The target is PhnN, a ribose 1,5-bisphosphate phosphokinase from Alphaproteobacteria.

Target sequence: MQADNKPGGCFVAVVGPSGAGKDTIMDAARVALANDTRFHFVRRIITRPQMPGTEDHDSLDEAAFAKAAGEGAFALHWQAHGLSYGLPKSLDNEIADGTVVIANVSRRVLGDIRRLYAERSVVIISARPEVLAERLASRGRESREEIALRLAREVSFDDGADDVVIIDNSGEVAASTEAFLKHLQEMSVKTIA

The binder is an antibody Fv, starting from: VH: QVQLVQSGAEVKKPGASVKVSCKASGYTFTDKNINWMRQAPGQGLEWMGWIRPDDGETTYADKFQGRVTFTLDTSISTAYMELSRLRSDDTAVYYCARDTRLSPTAFLDYWGQGTLVTVSS VL: DVVMTQSPLSLPVTLGQPASISCRSSQSRLEGGKIIQVHWYLQKPGQSPQLLIYLNKFRNSGVPDRFSGSGSGTDFTLKISRVEAEDVGVYYCMQSFEGLFTFGQGTKLEIK

Folding the sequences together gives this model.
């Protein structure tokens, strides 16, 4: 008889458009959960050109990335815009041990995540289009009106799947962080049904 | 819009008790904890404890254990703090504040206006 | 038995100059390597305290970006890059840990 019945872990995939505040919400949640070993915020390993110095611990050159991939270092890896991205293989052991792992990912890999991780959630961090446009325009590259028109035409991150949760970050970051944390805590208590 | 409105100033004699109310509005009362602090004249802030509205669980700071009681009336979204066996050094402004309930690390995002309690013989 | 120690306790500043307030927790040996989180409040003259910074470094809504928080371990800092007249008041750090809250003594910021 299996002595189990501890809850299994899960994969929480976080996606969202530019300007939504995804990194801010994730960073606030990571800080709030810093003492809670049920949760692990996984950092992506990303390729970049070889640079002087050794200060960027979350990047590899392309040769090192390919070697790591060939050695089985990644649970998941993908390419976009000439860069390679990887999530450490160790996350699979953490999920098996009951950990909720949270990762910032491209929507391009949601299909793979759904195939690989039966226990999972897809969290879309978004905001109303006018809020996104205002935040992006403050960076000084496009007018607010130009950005709003482009965003109004974009395909939604919400594909209607039943594993999707939407966190609206149009207002206060603390409120959106609370909603995200509540969702993560719900995922930590789920049992395999 | 979140608001915490406290009861008015009180004058008490040593040995008496005082009960301060804190009426909450603009949010679901049972979603957030209510904390109590005090501030003696010219002094800093002192945390007294909290109450969790959905189950009534309380935590009191050690200094106030045995003299302070937190209660609720959820039907009117109101928290109460009662301090007994008052002494002159209990003269202070008493504040309620809502905590964000980001367990285990919460912070106080909205505060009441304060209630002056004066203890004099 | 946690004590939060602020420095300085009195901070006279010329308008437009930077200000820095330090907060140190006595909780230097946490069992299991637990991490301290600190929040900052401003009490303007005659007012209730208001939240400025939460979770060490995140500004509350409506707080100007001249306010920043930093720190880790037991040492935390609030910085104001350019002090304005409206910044006058008493600043408190508060440690939250496992549902218990502890305030620092306060730092009174005044314009000289």
């Amino acid at each position: 008889m299996q002595a189990d019945n501890k809850p299994g872990g899960c994969f929480v995939a976080v996606v969202g458009p530019s300007g939504a505040g995804k990194d801010t919400i994730m960073d606030a949640a990571r800080v709030a959960l810093a003492n809670d070993t049920r949760f692990h915020f996984v950092r992506r390993i990303i390729t970049r050109p070889q640079m002087p110095g050794t200060e960027d611990h979350d990047s590899l050159d392309e040769a090192a990335f390919a070697k790591a991939a060939g050695e089985g270092a990644f649970a998941l890896h993908w390419q976009a815009h000439g860069l390679s991205y990887g999530l450490p293989k160790s996350l699979d052991n953490e999920i098996a041990d009951g950990t909720v792992v949270i990762a910032n990912v491209s929507r391009r890999v949601l299909g793979d995540i759904r195939r690989l991780y039966a226990e999972r959630s897809v969290v879309i961090i978004s905001a109303r289009p006018e809020v996104l446009a205002e935040r992006l325009a403050s960076r000084g590259r496009e007018s607010r009106e130009e950005i709003a028109l482009r965003l109004a035409r974009e395909v939604s991150f919400d594909d209607g799947a039943d594993d999707v949760v939407i966190i609206d970050n149009s207002g206060e970051v603390a409120a959106s962080t609370e909603a995200f944390l509540k969702h993560l805590q719900e995922m930590s208590v789920k049992t395999i049904a | 819009q979140v608001q915490l409105v406290q009861s008015g100033a009180e004058v008490k004699k040593p040995g008496a008790s005082v009960k301060v109310s804190c009426k909450a509005s603009g949010y679901t009362f049972t979603d957030k904890n209510i904390n109590w602090m005090r501030q003696a004249p010219g002094q800093g802030l002192e945390w007294m404890g909290w109450i969790r509205p959905d189950d009534g669980e309380t935590t009191y700071a050690d200094k106030f254990q045995g003299r302070v009681t937190f209660t609720l009336d959820t039907s009117i979204s109101t928290a109460y703090m009662e301090l007994s066996r008052l002494r002159s050094d209990d003269t202070a402004v008493y504040y309620c504040a809502r905590d964000t309930r980001l367990s285990p690390t919460a912070f106080l995002d909205y505060w009441g206006q304060g209630t002056l309690v004066t203890v004099s013989s | 038995d946690v004590v939060m120690t602020q420095s300085p306790l009195s901070l006279p500043v010329t308008l437009g100059q930077p200000a820095s307030i330090s907060c140190r927790s006595s909780q230097s040996r946490l069992e299991g390597g637990k991490i301290i989180q600190v929040h900052w409040y401003l009490q303007k003259p005659g007012q209730s305290p208001q939240l400025l910074i939460y979770l060490n470094k995140f500004r509350n809504s409506g707080v100007p970006d001249r306010f920043s928080g930093s720190g880790s371990g037991t040492d935390f800092t609030l910085k104001i890059s350019r002090v304005e007249a409206e910044d006058v008041g008493v600043y408190y750090c508060m440690q939250s840990f496992e549902g218990l809250f502890t305030f620092g003594q306060g730092t009174k910021l005044e314009i000289k």

The site is mostly helical and draws on two stretches of the target, T24 to N35 and E172 to Q185. Numbering runs sequentially along each chain, not by an antibody scheme. All complexes here are modeled, so binding outcomes are predictions, not measurements. Each step makes one edit to the reference, the best design so far.

## Step 1: light-chain L55W

When L55W is introduced into the starting design, predicted binding declines sharply. In CDR-L2, the leucine rests against target A28, V31 and A32. With tryptophan, the binder cannot be placed reliably, perhaps because the ring is too bulky for this helix face.

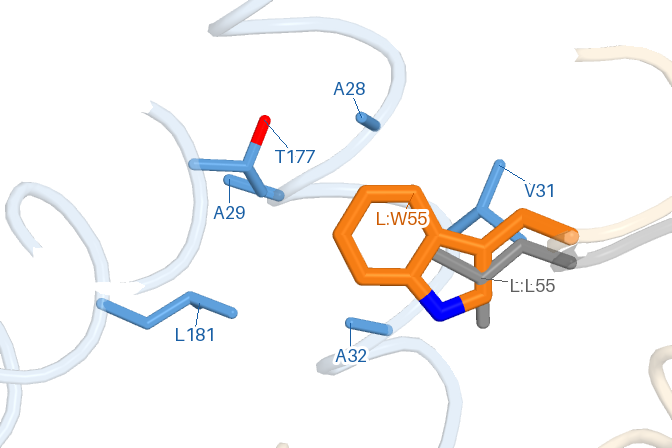
Light-chain L55W overlaid on the reference pose, with the old side chain gray, the new one orange, and target residues including A28, V31 and A32 blue. Dashes in these pictures mark polar contacts in a single prediction; the description keeps to bonds found in a majority of the models.

## Step 2: light-chain F58M

For the F58M variant, we'd expect binding to be far weaker than the reference's. This CDR-L2 phenylalanine lies across target T24, D27, A28 and V31. Methionine leaves the binding mode uncertain; though hydrophobic, its flexible chain may be a poor substitute for a flat ring.

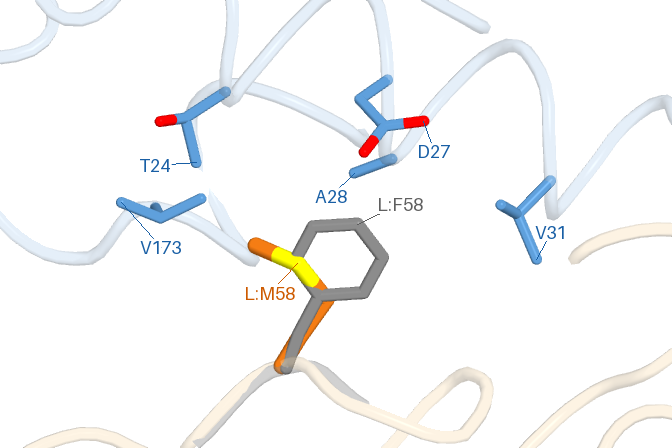
Light-chain F58M overlaid on the reference pose, near target T24, D27, A28 and V31.

## Step 3: light-chain F58I

The predicted affinity of the F58I variant comes out far behind the reference's. No dependable complex emerges. Isoleucine is shorter and branches near the backbone, so it probably cannot cover the same stretch of helix.

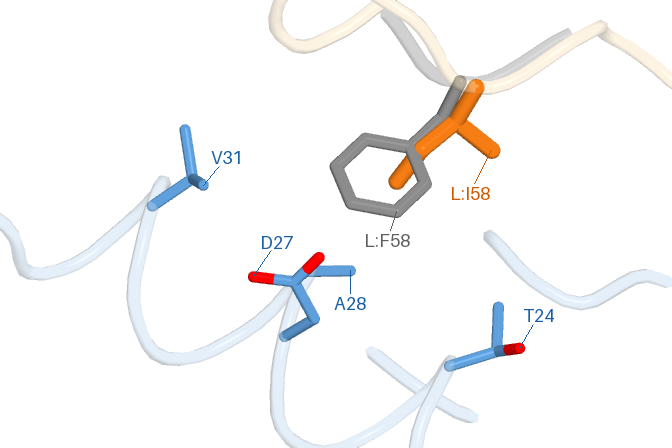
Light-chain F58I overlaid on the reference pose, near target T24, D27, A28 and V31.

## Step 4: light-chain F97Y

The F97Y form is predicted to grip the target less tightly. The CDR-L3 phenylalanine only grazes target N35, yet adding a hydroxyl makes the binder's placement uncertain. So slight a contact does not explain the loss.

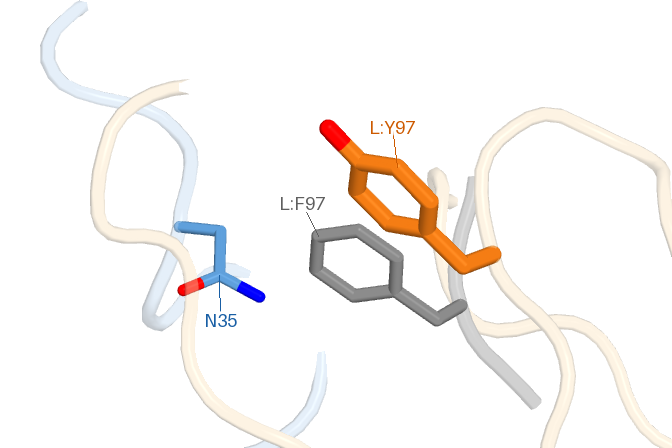
Light-chain F97Y beside target N35.

## Step 5: heavy-chain D54S

When D54S is introduced, modeled binding falls steeply. This CDR-H2 aspartate has no lasting contact with the target, and the serine variant has no reliable bound arrangement. The contacts offer no reason why losing this charge matters.

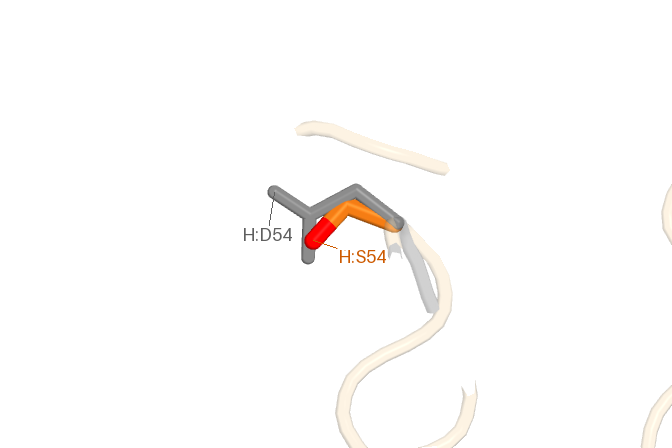
Heavy-chain D54S overlaid on the reference pose, with no target residue close enough to draw.

## Step 6: light-chain F58R

For F58R, we'd expect much weaker binding than the reference's. Arginine could in principle pair with target D27, but no convincing complex forms. A charged group likely suits the nonpolar target A28 and V31 less well than the ring does.

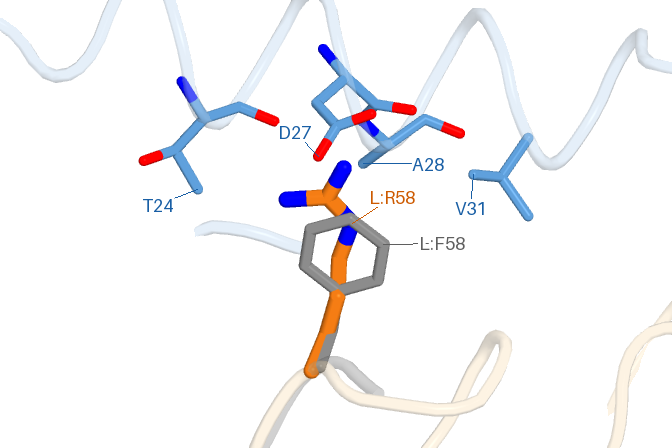
Light-chain F58R overlaid on the reference pose, near target T24, D27, A28 and V31.

## Step 7: heavy-chain T100H

Set against the reference, the computed affinity of T100H comes out far behind. The CDR-H3 threonine just brushes target E178. Histidine is larger and still polar, but without a trustworthy bound structure, the cause remains unclear.

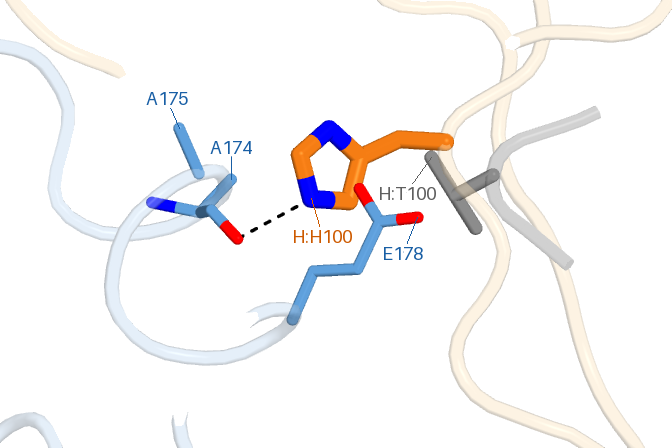
Heavy-chain T100H near target A174, A175 and E178.

## Step 8: heavy-chain R101W

The R101W form is predicted to grip the target more tightly. The CDR-H3 arginine makes no consistent contact, whereas tryptophan settles against target E178 and L181.

Elsewhere, heavy-chain L102 loses contact with target E178, and hydrogen bonds disappear between heavy-chain S103 and target Q185, and between light-chain Y54 and target A174. The broad ring's packing apparently outweighs these losses. R101W is carried forward.

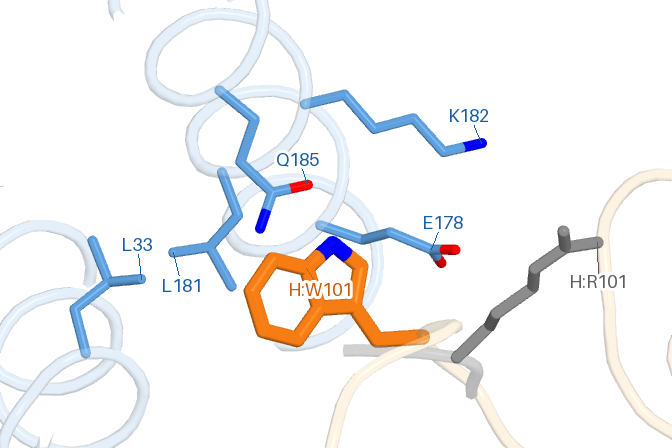
Heavy-chain R101W near target E178, L181, K182 and Q185.

## Step 9: light-chain I35V

When I35V is introduced into the new reference, predicted binding improves. This CDR-L1 residue keeps its backbone hydrogen bond to target N35 but stops touching target A34, while light-chain F58 loses contact with target V31. These losses do not explain why the smaller side chain helps. I35V joins the reference.

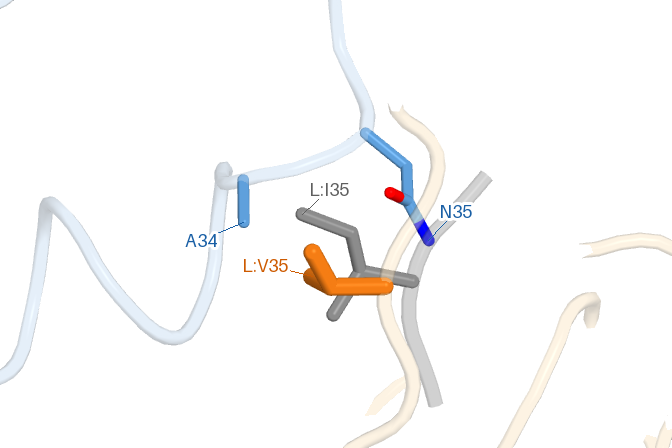
Light-chain I35V beside target A34 and N35.

## Step 10: light-chain K57Y

For K57Y, we'd expect far weaker binding than the reference's. The CDR-L2 lysine forms a salt bridge with target D27, despite the nearby positive charge of target R30. Neutral tyrosine cannot make that bridge and gives no well-defined complex, suggesting that the attraction matters more than the repulsion.

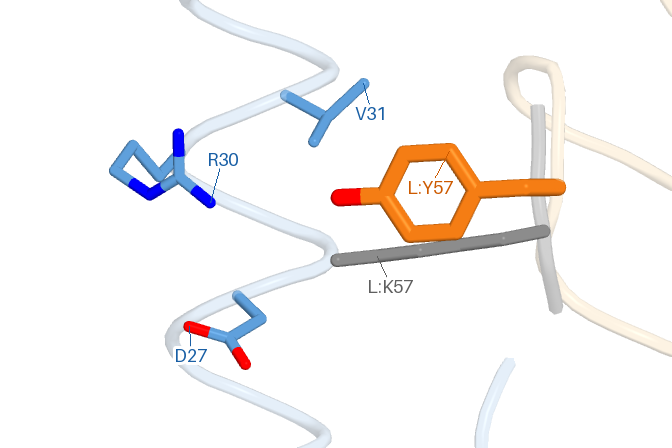
Light-chain K57Y near target D27, R30 and V31.

## Step 11: light-chain Q37I

The predicted affinity of Q37I comes out ahead of the reference's. In CDR-L1, glutamine hydrogen-bonds to the backbone of target V31; isoleucine packs against that valine instead. Nonpolar contact may be worth more here, since a polar group must shed water to form its bond. Q37I is kept.

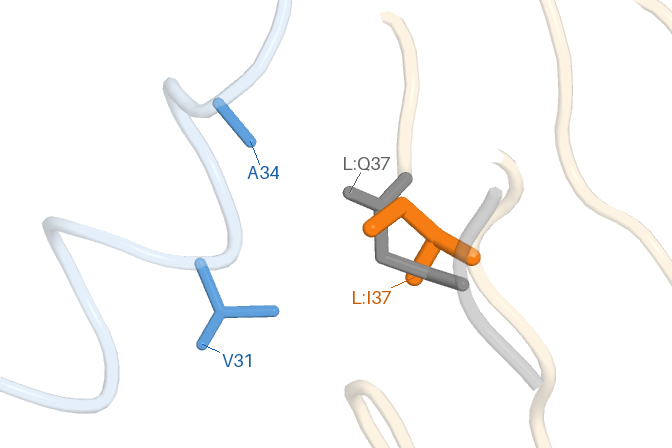
Light-chain Q37I beside target V31 and A34.

## Step 12: heavy-chain T100F

The T100F form is expected to grip the target about as tightly as the reference. Where threonine skims target E178, phenylalanine lies against A174, T177, E178 and L181, and heavy-chain W101 gains contact with target K182. More contact need not mean better predicted binding, and the threonine stays.

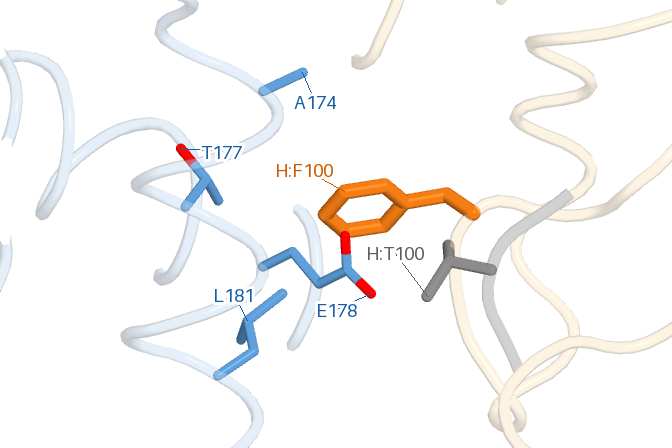
Heavy-chain T100F near target A174, T177, E178 and L181.

## Step 13: heavy-chain Y110R

When Y110R is introduced, modeled binding holds roughly steady. The CDR-H3 tyrosine has no regular partner on the target, while arginine forms a salt bridge with target E172. The cost of drawing both charges out of water may cancel the gain. The reference is unchanged.

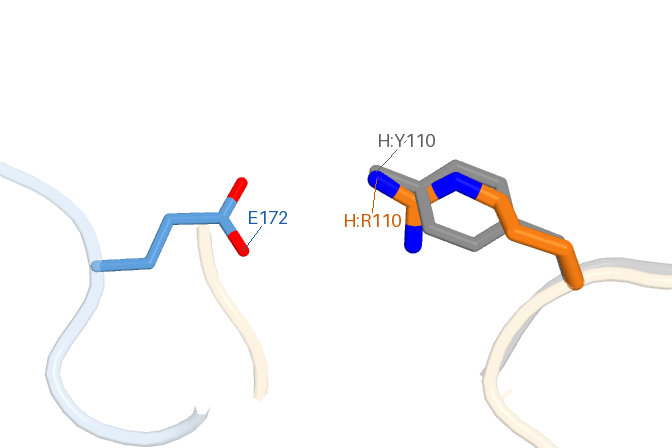
Heavy-chain Y110R beside target E172.

## Step 14: light-chain F58Y

For F58Y, we'd expect weaker binding than the reference's. The ring still meets target T24 and A28, but its packing against target D27 gives way to a hydrogen bond. That bond may not repay the cost of accommodating a hydroxyl.

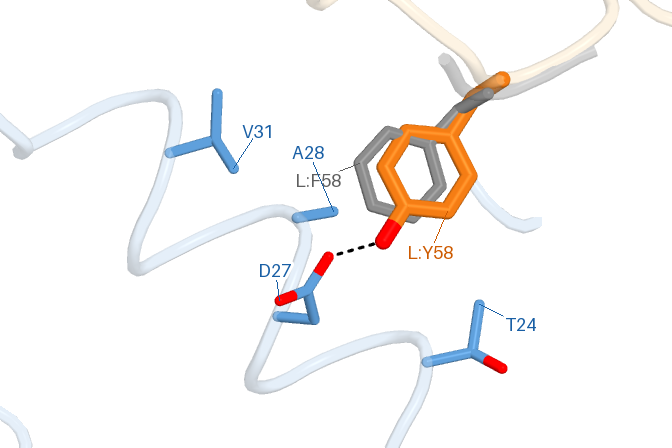
Light-chain F58Y near target T24, D27, A28 and V31.

## Step 15: light-chain K34T

The computed affinity of K34T comes out behind the reference's. The CDR-L1 lysine leans on target N35, which threonine hardly reaches, so side-chain length probably matters here.

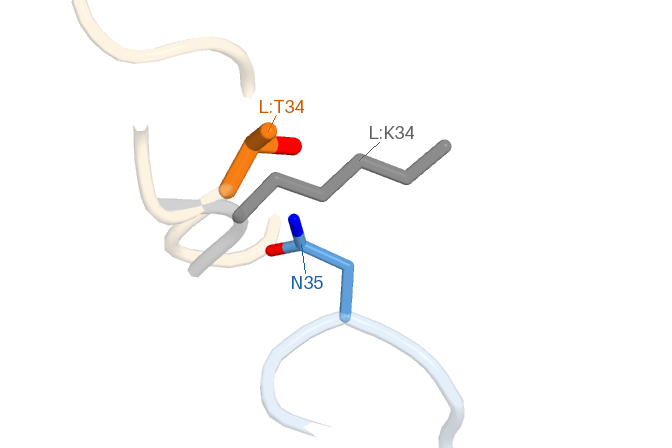
Light-chain K34T beside target N35.

## What the predictions favor

The best design combines heavy-chain R101W with light-chain I35V and Q37I, and is predicted to bind far better than the start.

Final sequence: VH: QVQLVQSGAEVKKPGASVKVSCKASGYTFTDKNINWMRQAPGQGLEWMGWIRPDDGETTYADKFQGRVTFTLDTSISTAYMELSRLRSDDTAVYYCARDTWLSPTAFLDYWGQGTLVTVSS VL: DVVMTQSPLSLPVTLGQPASISCRSSQSRLEGGKVIIVHWYLQKPGQSPQLLIYLNKFRNSGVPDRFSGSGSGTDFTLKISRVEAEDVGVYYCMQSFEGLFTFGQGTKLEIK

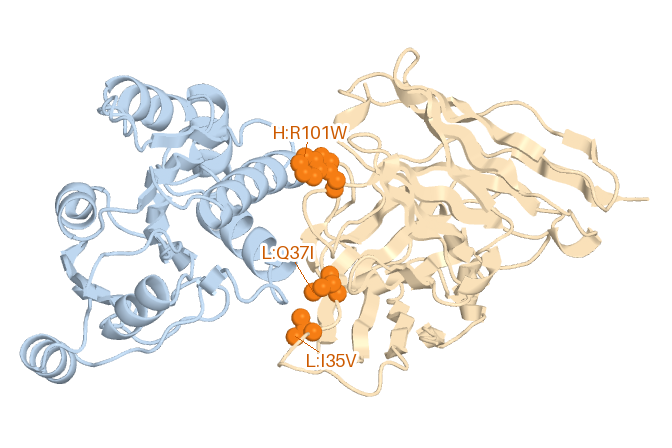
The final complex, with the target pale blue, the binder pale orange and the edited side chains as orange spheres.

In this confidently modeled interface, heavy-chain K32 forms a salt bridge with target E178, and light-chain S61 touches target E172. Heavy-chain T105 and light-chain Y54 hydrogen-bond to the backbones of target A32 and A174, respectively, the latter bond having returned. Tryptophan is favored over arginine at heavy-chain 101, although its earlier packing is not among the final contacts.

The light chain carries most of the interface. There the predictions favor leucine at 55, phenylalanine at 58 and isoleucine at 37 against the target helix, with lysine at 57 opposite target D27. Beside target N35, they favor a long lysine at light-chain 34 and a compact valine at 35.

They argue against tryptophan at light-chain 55, non-aromatic residues at 58, tyrosine at 57, 58 or 97, and heavy-chain D54S or T100H. On this surface, they favor well-fitted nonpolar packing with the existing salt bridges preserved.